# Nanobody mutations at a helical surface of a NifU family protein

The binder, a nanobody, covers a helical surface of a NifU family protein from a Chlorobiota bacterium. This surface combines a tryptophan and several aliphatic side chains with charged and polar ones. All structures and effects described here are predictions, and none rests on a binding measurement.

Target sequence: MNNDNVIERIQSILSQIRPTLKKDGGDIEFVRYEEDIGVVEVRFLGQCAQCPMQLMTLRAGVERWLLAGIPSLKRIEAVR

Starting nanobody: QVQLQESGGGLVQAGGSLRLSCAASGYDGPIFAMGWYRQAPGKEREFVAAIFFNGNTKYADSVKGRFTISRDNAKNTVYLQMNSLKPEDTAVYYCAAEGFYPDEPPYWGQGTQVTVSS

Predicted starting complex, target first:
């Protein structure tokens, strides 16, 4: 799977989960895929970024979906 | 509230087939995975099969090659096609669903009895 195909799959998965985030007044954006180390950088936006405990739970959900959907991925990183 | 409704259980002779269905309703978000567990009398509930949001599947070793899980996208329903049934497959079969959050407890159906006679 080449880098462009992985990014397309990442965006597809994020699109499937974005409605859940928007219910809580939040959103998420893709920032970067670091192929060499298997890391996806994402940015949480809106109200979901304002509560550390909610953000921790949301991050865990996003990571579970991305790791399950993308075999080459090792983890996500939440960036500011 | 999420509800899971199983159907398709019954009595069948060894070597026969059954198809279980599980319809999800009241769901307020994406479903990470749906699947089937089973529990025979006096035994722990054991994993049978799962289908994930992306279509990937997993099976217990004891059912590989005999059972097939599938999903009907239009009806938010999963199926378990059970072929070459054995008396050891006799159990109550439970549908389960996992939501977005990993810490959220899974949702369970009420179960449907499958009995395989020799």
């Amino acid at each position: 799977m080449n880098n462009d195909n992985v990014i397309e799959r990442i965006q597809s998965i994020l699109s499937q989960i974005r409605p859940t985030l928007k219910k809580d007044g939040g959103d998420i954006e893709f920032v970067r895929y670091e192929e060499d180390i298997g890391v996806v950088e994402v940015r949480f936006l809106g109200q979901c970024a304002q509560c550390p405990m909610q953000l921790m739970t949301l991050r865990a959900g996003v990571e579970r979906w991305l790791l399950a959907g993308i075999p080459s991925l090792k983890r996500i990183e939440a960036v500011r | 509230q999420v509800q899971l409704q199983e159907s398709g259980g019954g009595l069948v002779q060894a070597g026969g087939s059954l198809r279980l269905s599980c319809a999800a309703s009241g769901y307020d978000g994406p479903i990470f995975a749906m699947g089937w567990y089973r529990q025979a009398p006096g035994k722990e509930r054991e994993f049978v099969a799962a289908i994930f949001f992306n279509g990937n599947t997993k099976y217990a070793d004891s059912v590989k090659g005999r059972f097939t899980i599938s999903r009907d996208n239009a009806k938010n329903t999963v199926y378990l096609q059970m072929n070459s049934l054995k008396p050891e497959d006799t159990a109550v079969y439970y549908c389960a669903a996992e939501g977005f959050y990993p810490d959220e407890p899974p949702y369970w159906g009420q179960g449907t009895q499958v009995t395989v006679s020799s």

Numbering is sequential along each chain and follows no antibody scheme. Each step mutates the binder, usually in its recognition loops (CDR1 to CDR3), and is compared with the parent, the best design up to that point.

## CDR1 and the surface around target W65

Step 1 combines D28→Y and F32→V in CDR1, and predicted binding is greatly reduced. In the parent, D28 forms a salt bridge with target K23, while F32 lies against target R64, W65 and A68. The variant cannot be placed reliably on the target. It gives up both a negative charge and a broad aromatic face, and either loss could be responsible.

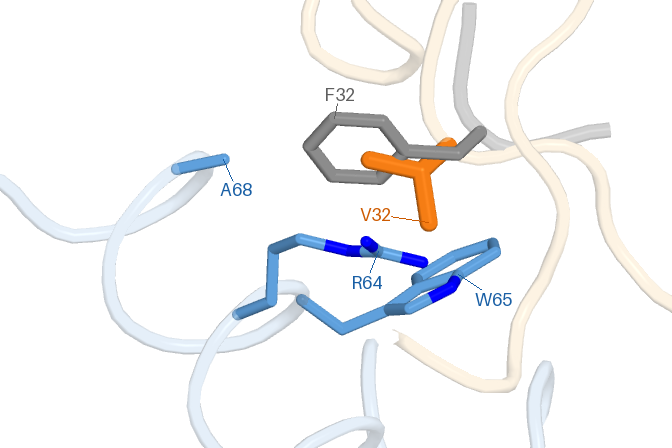
F32→V near target R64, W65 and A68, with the old side chain in gray, the new one in orange and target residues in blue. Throughout, dashed lines are the polar contacts of just the one model drawn; the text follows the consensus of the predictions, so the two can differ.

Step 2, F32→Y with Y101→M in CDR3, ranks worse than the parent. Y32 keeps the phenylalanine's partners, and binder F53 gains contact with target A68. M101 still reaches target T57 and L58, but the backbone hydrogen bond from this position to target R64 disappears. That loss, the missing ring at 101 or the added hydroxyl at 32 may contribute.

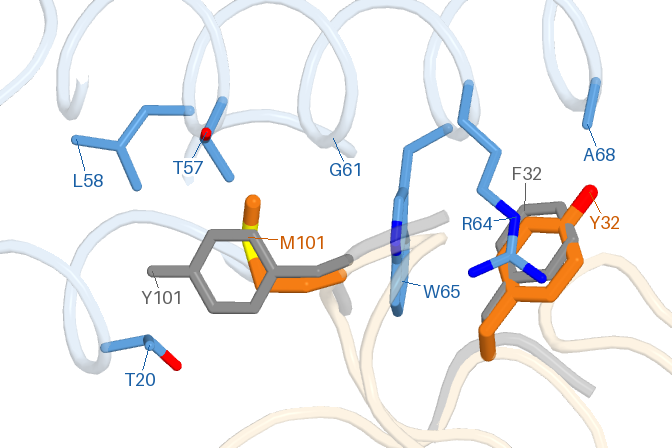
F32→Y and Y101→M with target T20, T57, L58, G61, R64, W65 and A68.

Step 3 pairs F32→V with N54→T in CDR2 and is strongly disfavored by the calculation. No dependable binding mode emerges. N54 only grazes target A68 and G69 in the parent, so suspicion falls on the valine, which is shared with step 1 and is probably too small to cover target W65. Neither step tests it alone.

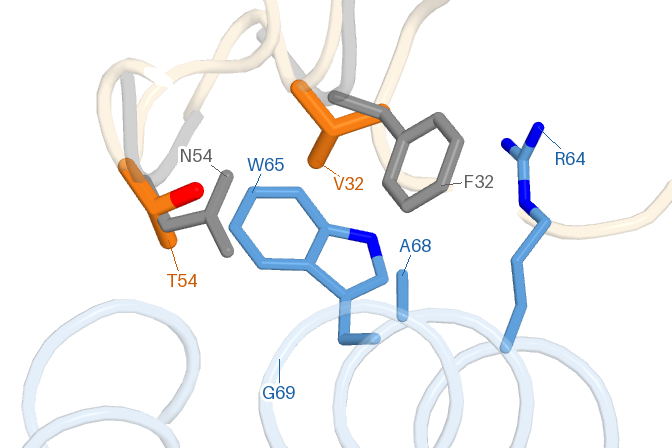
F32→V and N54→T, overlaid on the parent's pose, with target R64, W65, A68 and G69.

Step 4 introduces P30→A and M34→I in CDR1, and predicted binding is improved. A30 retains the proline's contact with target W65 and adds a backbone hydrogen bond to target T20. Unlike proline, alanine has a backbone NH to donate, which may account for the bond. Position 34 has no persistent target contact with either side chain, although an indirect effect is possible. In CDR3, F100 gains target L21 and Y101 loses its backbone bond to target R64. Both mutations are carried forward.

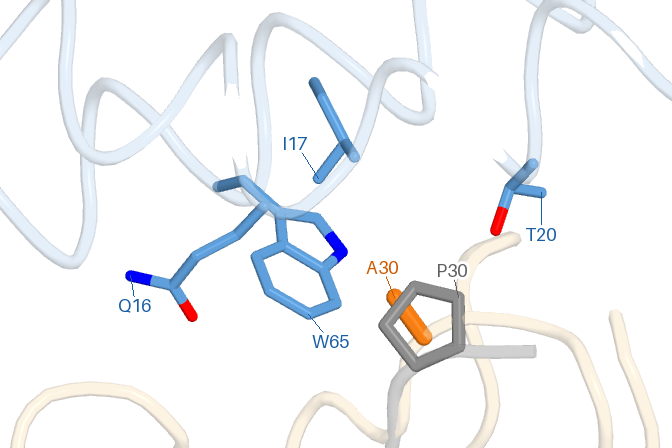
P30→A with target Q16, I17, T20 and W65.

## CDR2 and CDR1 along target I13, T20 and A68

In step 5, F53→Y in CDR2 is predicted to diminish binding sharply. The parent's F53 rests on target I13 and W65, whereas the variant's position on the target is uncertain. The only addition is a hydroxyl, which suggests that this nonpolar spot has little room for it or cannot satisfy its hydrogen bonding.

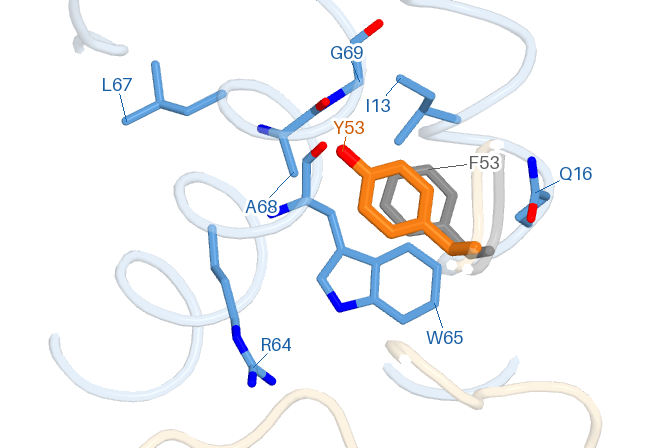
F53→Y, overlaid on the parent's pose, with target I13, Q16, R64, W65, L67, A68 and G69.

Step 6 makes N54→L, and the variant is expected to be a much weaker binder. A small polar residue at the edge of target A68 and G69 becomes a bulkier hydrophobic one, next to binder F53. No reliable complex is obtained, and the asparagine's marginal contacts do not explain so large an effect.

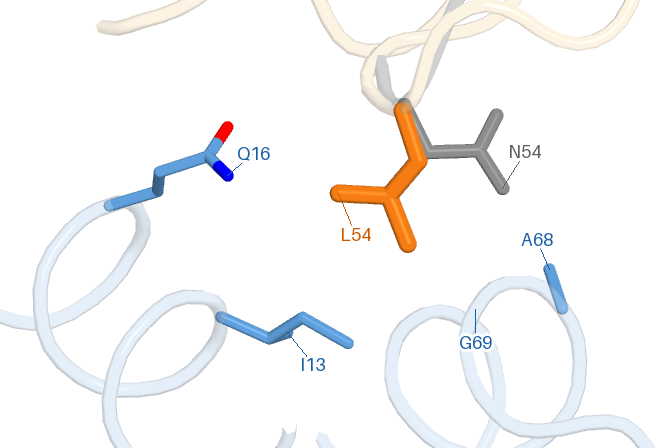
N54→L, overlaid on the parent's pose, with target I13, Q16, A68 and G69.

Step 7 combines N54→L with the reversion A30→P and ranks far worse. Again the binder has no well-defined placement. Proline removes the backbone NH that probably bonds to target T20, but leucine alone has a similar outcome in this parent, so the reversion's share is unknown.

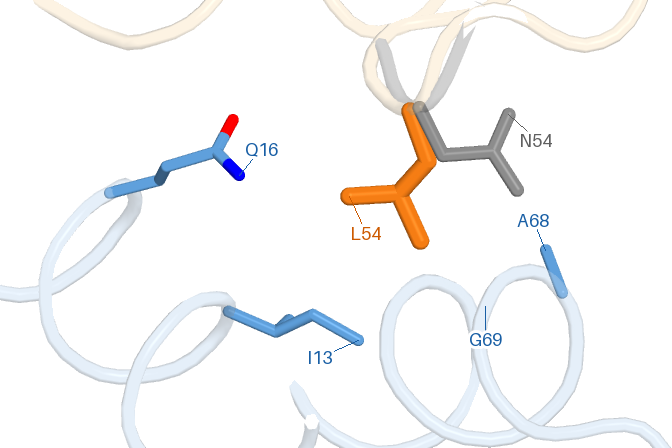
N54→L from the double mutant, overlaid on the parent's pose, with target I13, Q16, A68 and G69.

With G29→Q and A30→P in CDR1, step 8 reduces predicted binding. Q29, like the glycine, only brushes target T20. P30 touches target T20 and W65 but lacks the alanine's hydrogen bond. Binder F100 exchanges target L21 for L58, and its backbone bond shifts from target W65 to R64. Together with step 4, this is consistent with a preference for alanine at 30, though neither step isolates it.

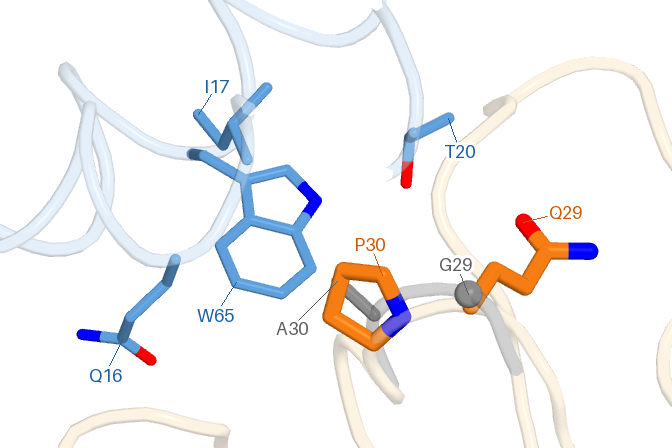
G29→Q and A30→P with target Q16, I17, T20 and W65.

Step 9 tests F32→L alone, which the calculation strongly disfavors. The model no longer settles on a trustworthy complex. Leucine preserves hydrophobicity, so the surface formed by target R64, W65 and A68 appears to need the size or flat shape of a ring. This fits both valine variants, as well as the contacts retained by tyrosine.

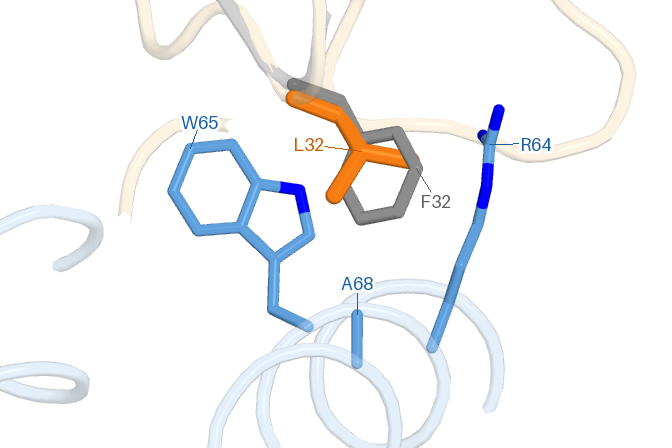
F32→L with target R64, W65 and A68.

Step 10 combines G29→R with F53→A and is predicted to boost binding. Where glycine scarcely meets the target, the long, positive R29 lies along target T20 and forms a salt bridge with target D24. A53 keeps contact with target W65 but no longer reaches I13.

Nearby, binder N54 gains a hydrogen bond to the backbone of target A68. In CDR3, Y101 now touches target D24, while F100 gains a backbone bond to target R64 and loses contact with V62. The new charge pair is a plausible source of the gain, but the two mutations are not separated. Both enter the parent.

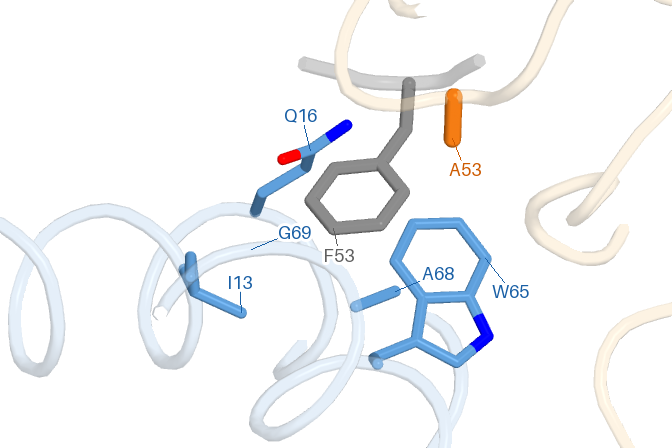
F53→A with target I13, Q16, W65, A68 and G69.

Step 11 applies N54→L to this new parent, and the variant ranks better. L54 trades the asparagine's hydrogen bond for nonpolar contacts with target I13, W65 and A68, and binder A53 gains a backbone bond to target Q16. The leucine is retained.

The same mutation is strongly disfavored in steps 6 and 7, where position 53 is phenylalanine. A likely explanation is that F53 and L54 compete for the space beside target I13, and that alanine leaves it open. The parents also differ at position 29, so this remains an inference.

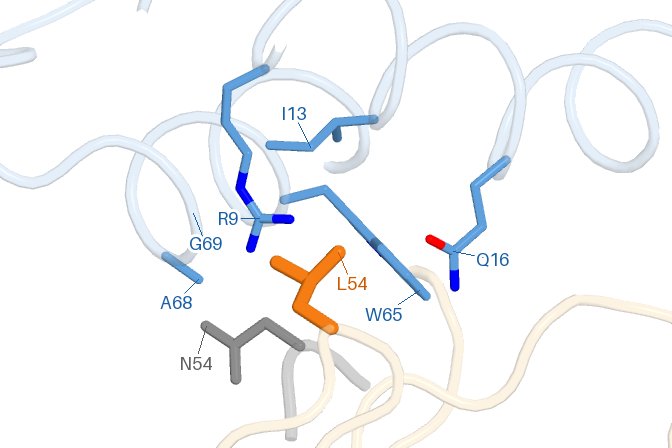
N54→L with target R9, I13, Q16, W65, A68 and G69.

## CDR3, CDR1 and the charged target residues K23, D24 and R64

Step 12 makes E98→D in CDR3, and predicted binding is greatly reduced. The parent's E98 forms a salt bridge with target R64, whereas the variant has no credible docked structure. Aspartate keeps the charge but is one methylene shorter. It may hold that charge in a poorly paired position or disturb the loop.

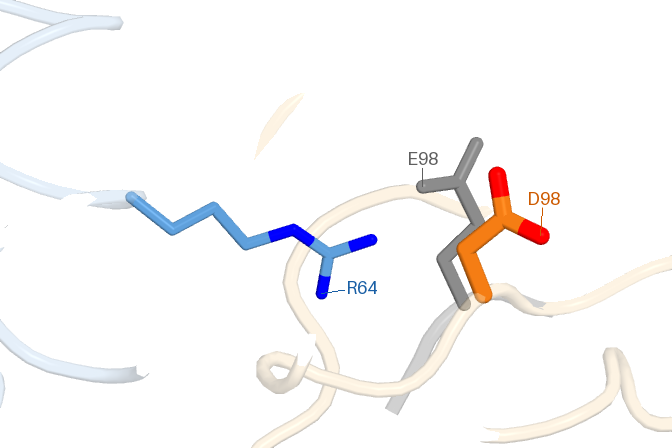
E98→D, overlaid on the parent's pose, with target R64.

Step 13, R29→K with E98→Y, leaves predicted binding essentially unchanged, and the parent is kept. K29 reproduces the arginine's contact with target T20 and its salt bridge to D24. Y98 makes only slight contact with target R64. Binder D28 loses its packing against target K23, and A53 its bond to target Q16. Unless lysine compensates, the salt bridge at 98 is dispensable, so its loss alone is unlikely to explain step 12.

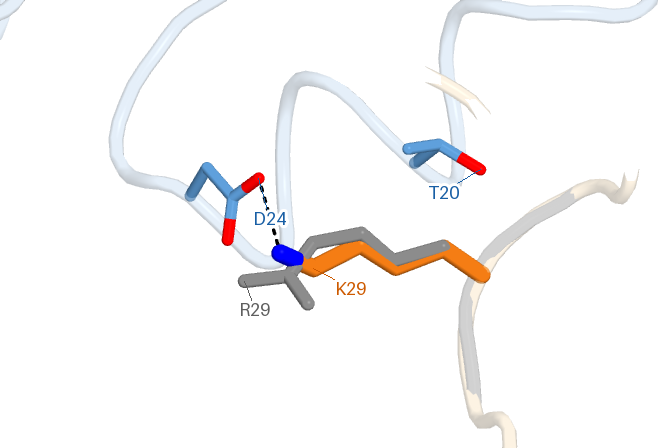
R29→K with target T20 and D24.

Step 14 pairs R29→K with Y101→F and is expected to give a far weaker binder, with no reliable placement. In the parent, Y101 contacts target D24, T57, L58 and G61 and hydrogen-bonds to D24, presumably through the hydroxyl that phenylalanine lacks. Since lysine appears tolerated in step 13, the missing hydroxyl is the likelier cause, although it is not tested alone.

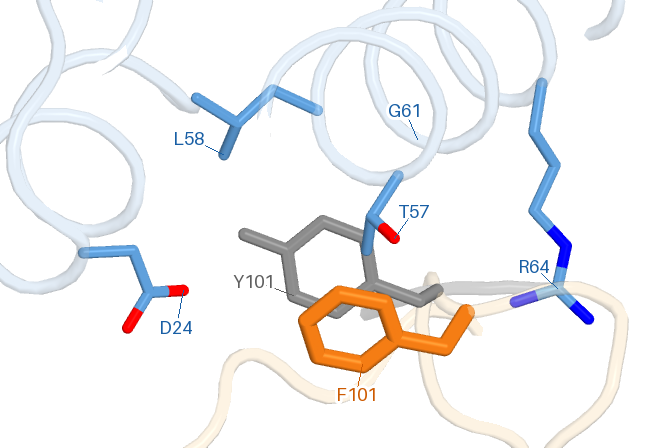
Y101→F, overlaid on the parent's pose, with target D24, T57, L58, G61 and R64.

In step 15, D28→R and G99→L together rank far worse. R28 makes a backbone hydrogen bond to target K23, but the aspartate's salt bridge is gone and like charges now sit close together. L99 preserves the glycine's backbone bond to target R64, though a side chain here might strain CDR3. Either effect could contribute.

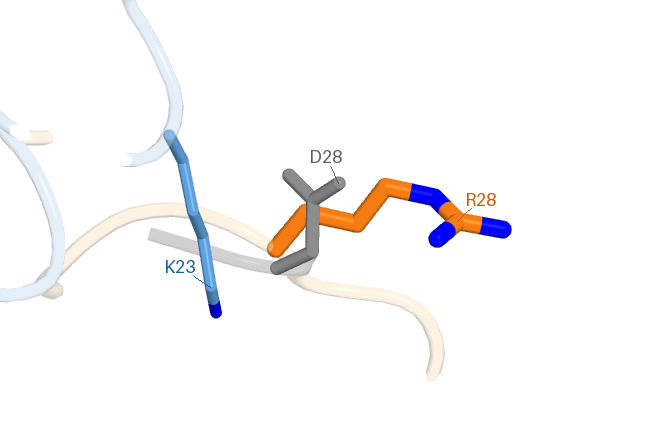
D28→R with target K23.

Step 16 combines E98→R and G99→Y, which are predicted to diminish binding severely. The resulting complex is too uncertain to interpret. In the parent, both positions engage target R64, through a salt bridge and a backbone bond respectively. Arginine at 98 could repel that residue, and tyrosine at 99 could crowd it.

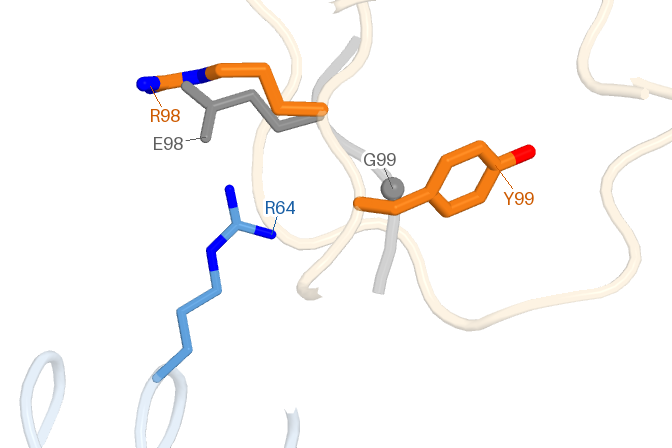
E98→R and G99→Y, overlaid on the parent's pose, with target R64.

## The interface as a whole

The best design is that of step 11, carrying G29→R, P30→A, M34→I, F53→A and N54→L. It ranks far better than the starting nanobody, and its interface is predicted with confidence.

Final nanobody: QVQLQESGGGLVQAGGSLRLSCAASGYDRAIFAIGWYRQAPGKEREFVAAIFALGNTKYADSVKGRFTISRDNAKNTVYLQMNSLKPEDTAVYYCAAEGFYPDEPPYWGQGTQVTVSS

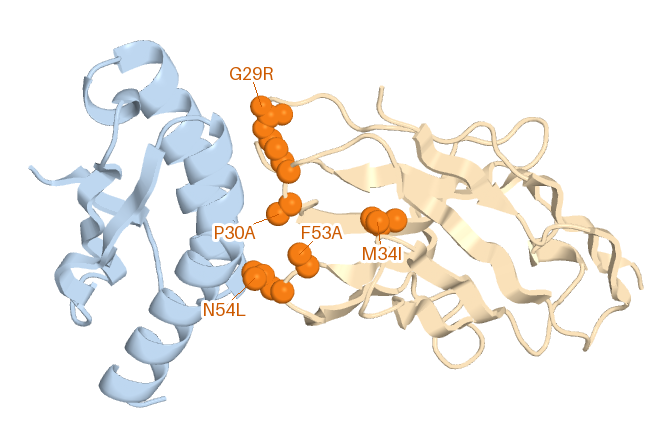
The final complex, with the target in pale blue, the binder in pale orange and side chains that differ from the start as orange spheres.

The predictions favor nonpolar coverage of target W65 and its neighbors by binder A30, F32, A53, L54 and F100. Position 32 appears to need an aromatic ring, and alanine at 30 permits a backbone bond to target T20. Leucine at 54 is favored beside a small residue at 53. F100, which spans target I17, T20, L21, G61 and W65, and P102, against target A60 and R64, are never varied, so their preferences are untested.

Around this core, the favored designs complement the target's charges, with aspartate at 28 for K23, and arginine or probably lysine at 29 for D24. Tyrosine at 101 also bonds to target D24, while G99 and E98 engage target R64, although that salt bridge may be optional.

The calculations argue against aliphatic residues at 32, tyrosine at 53, leucine at 54 alongside F53, and aspartate at 98. On the weaker evidence of paired mutations, they also disfavor proline at 30, bulky residues at 99, replacing Y101, and positive charges facing target K23 or R64.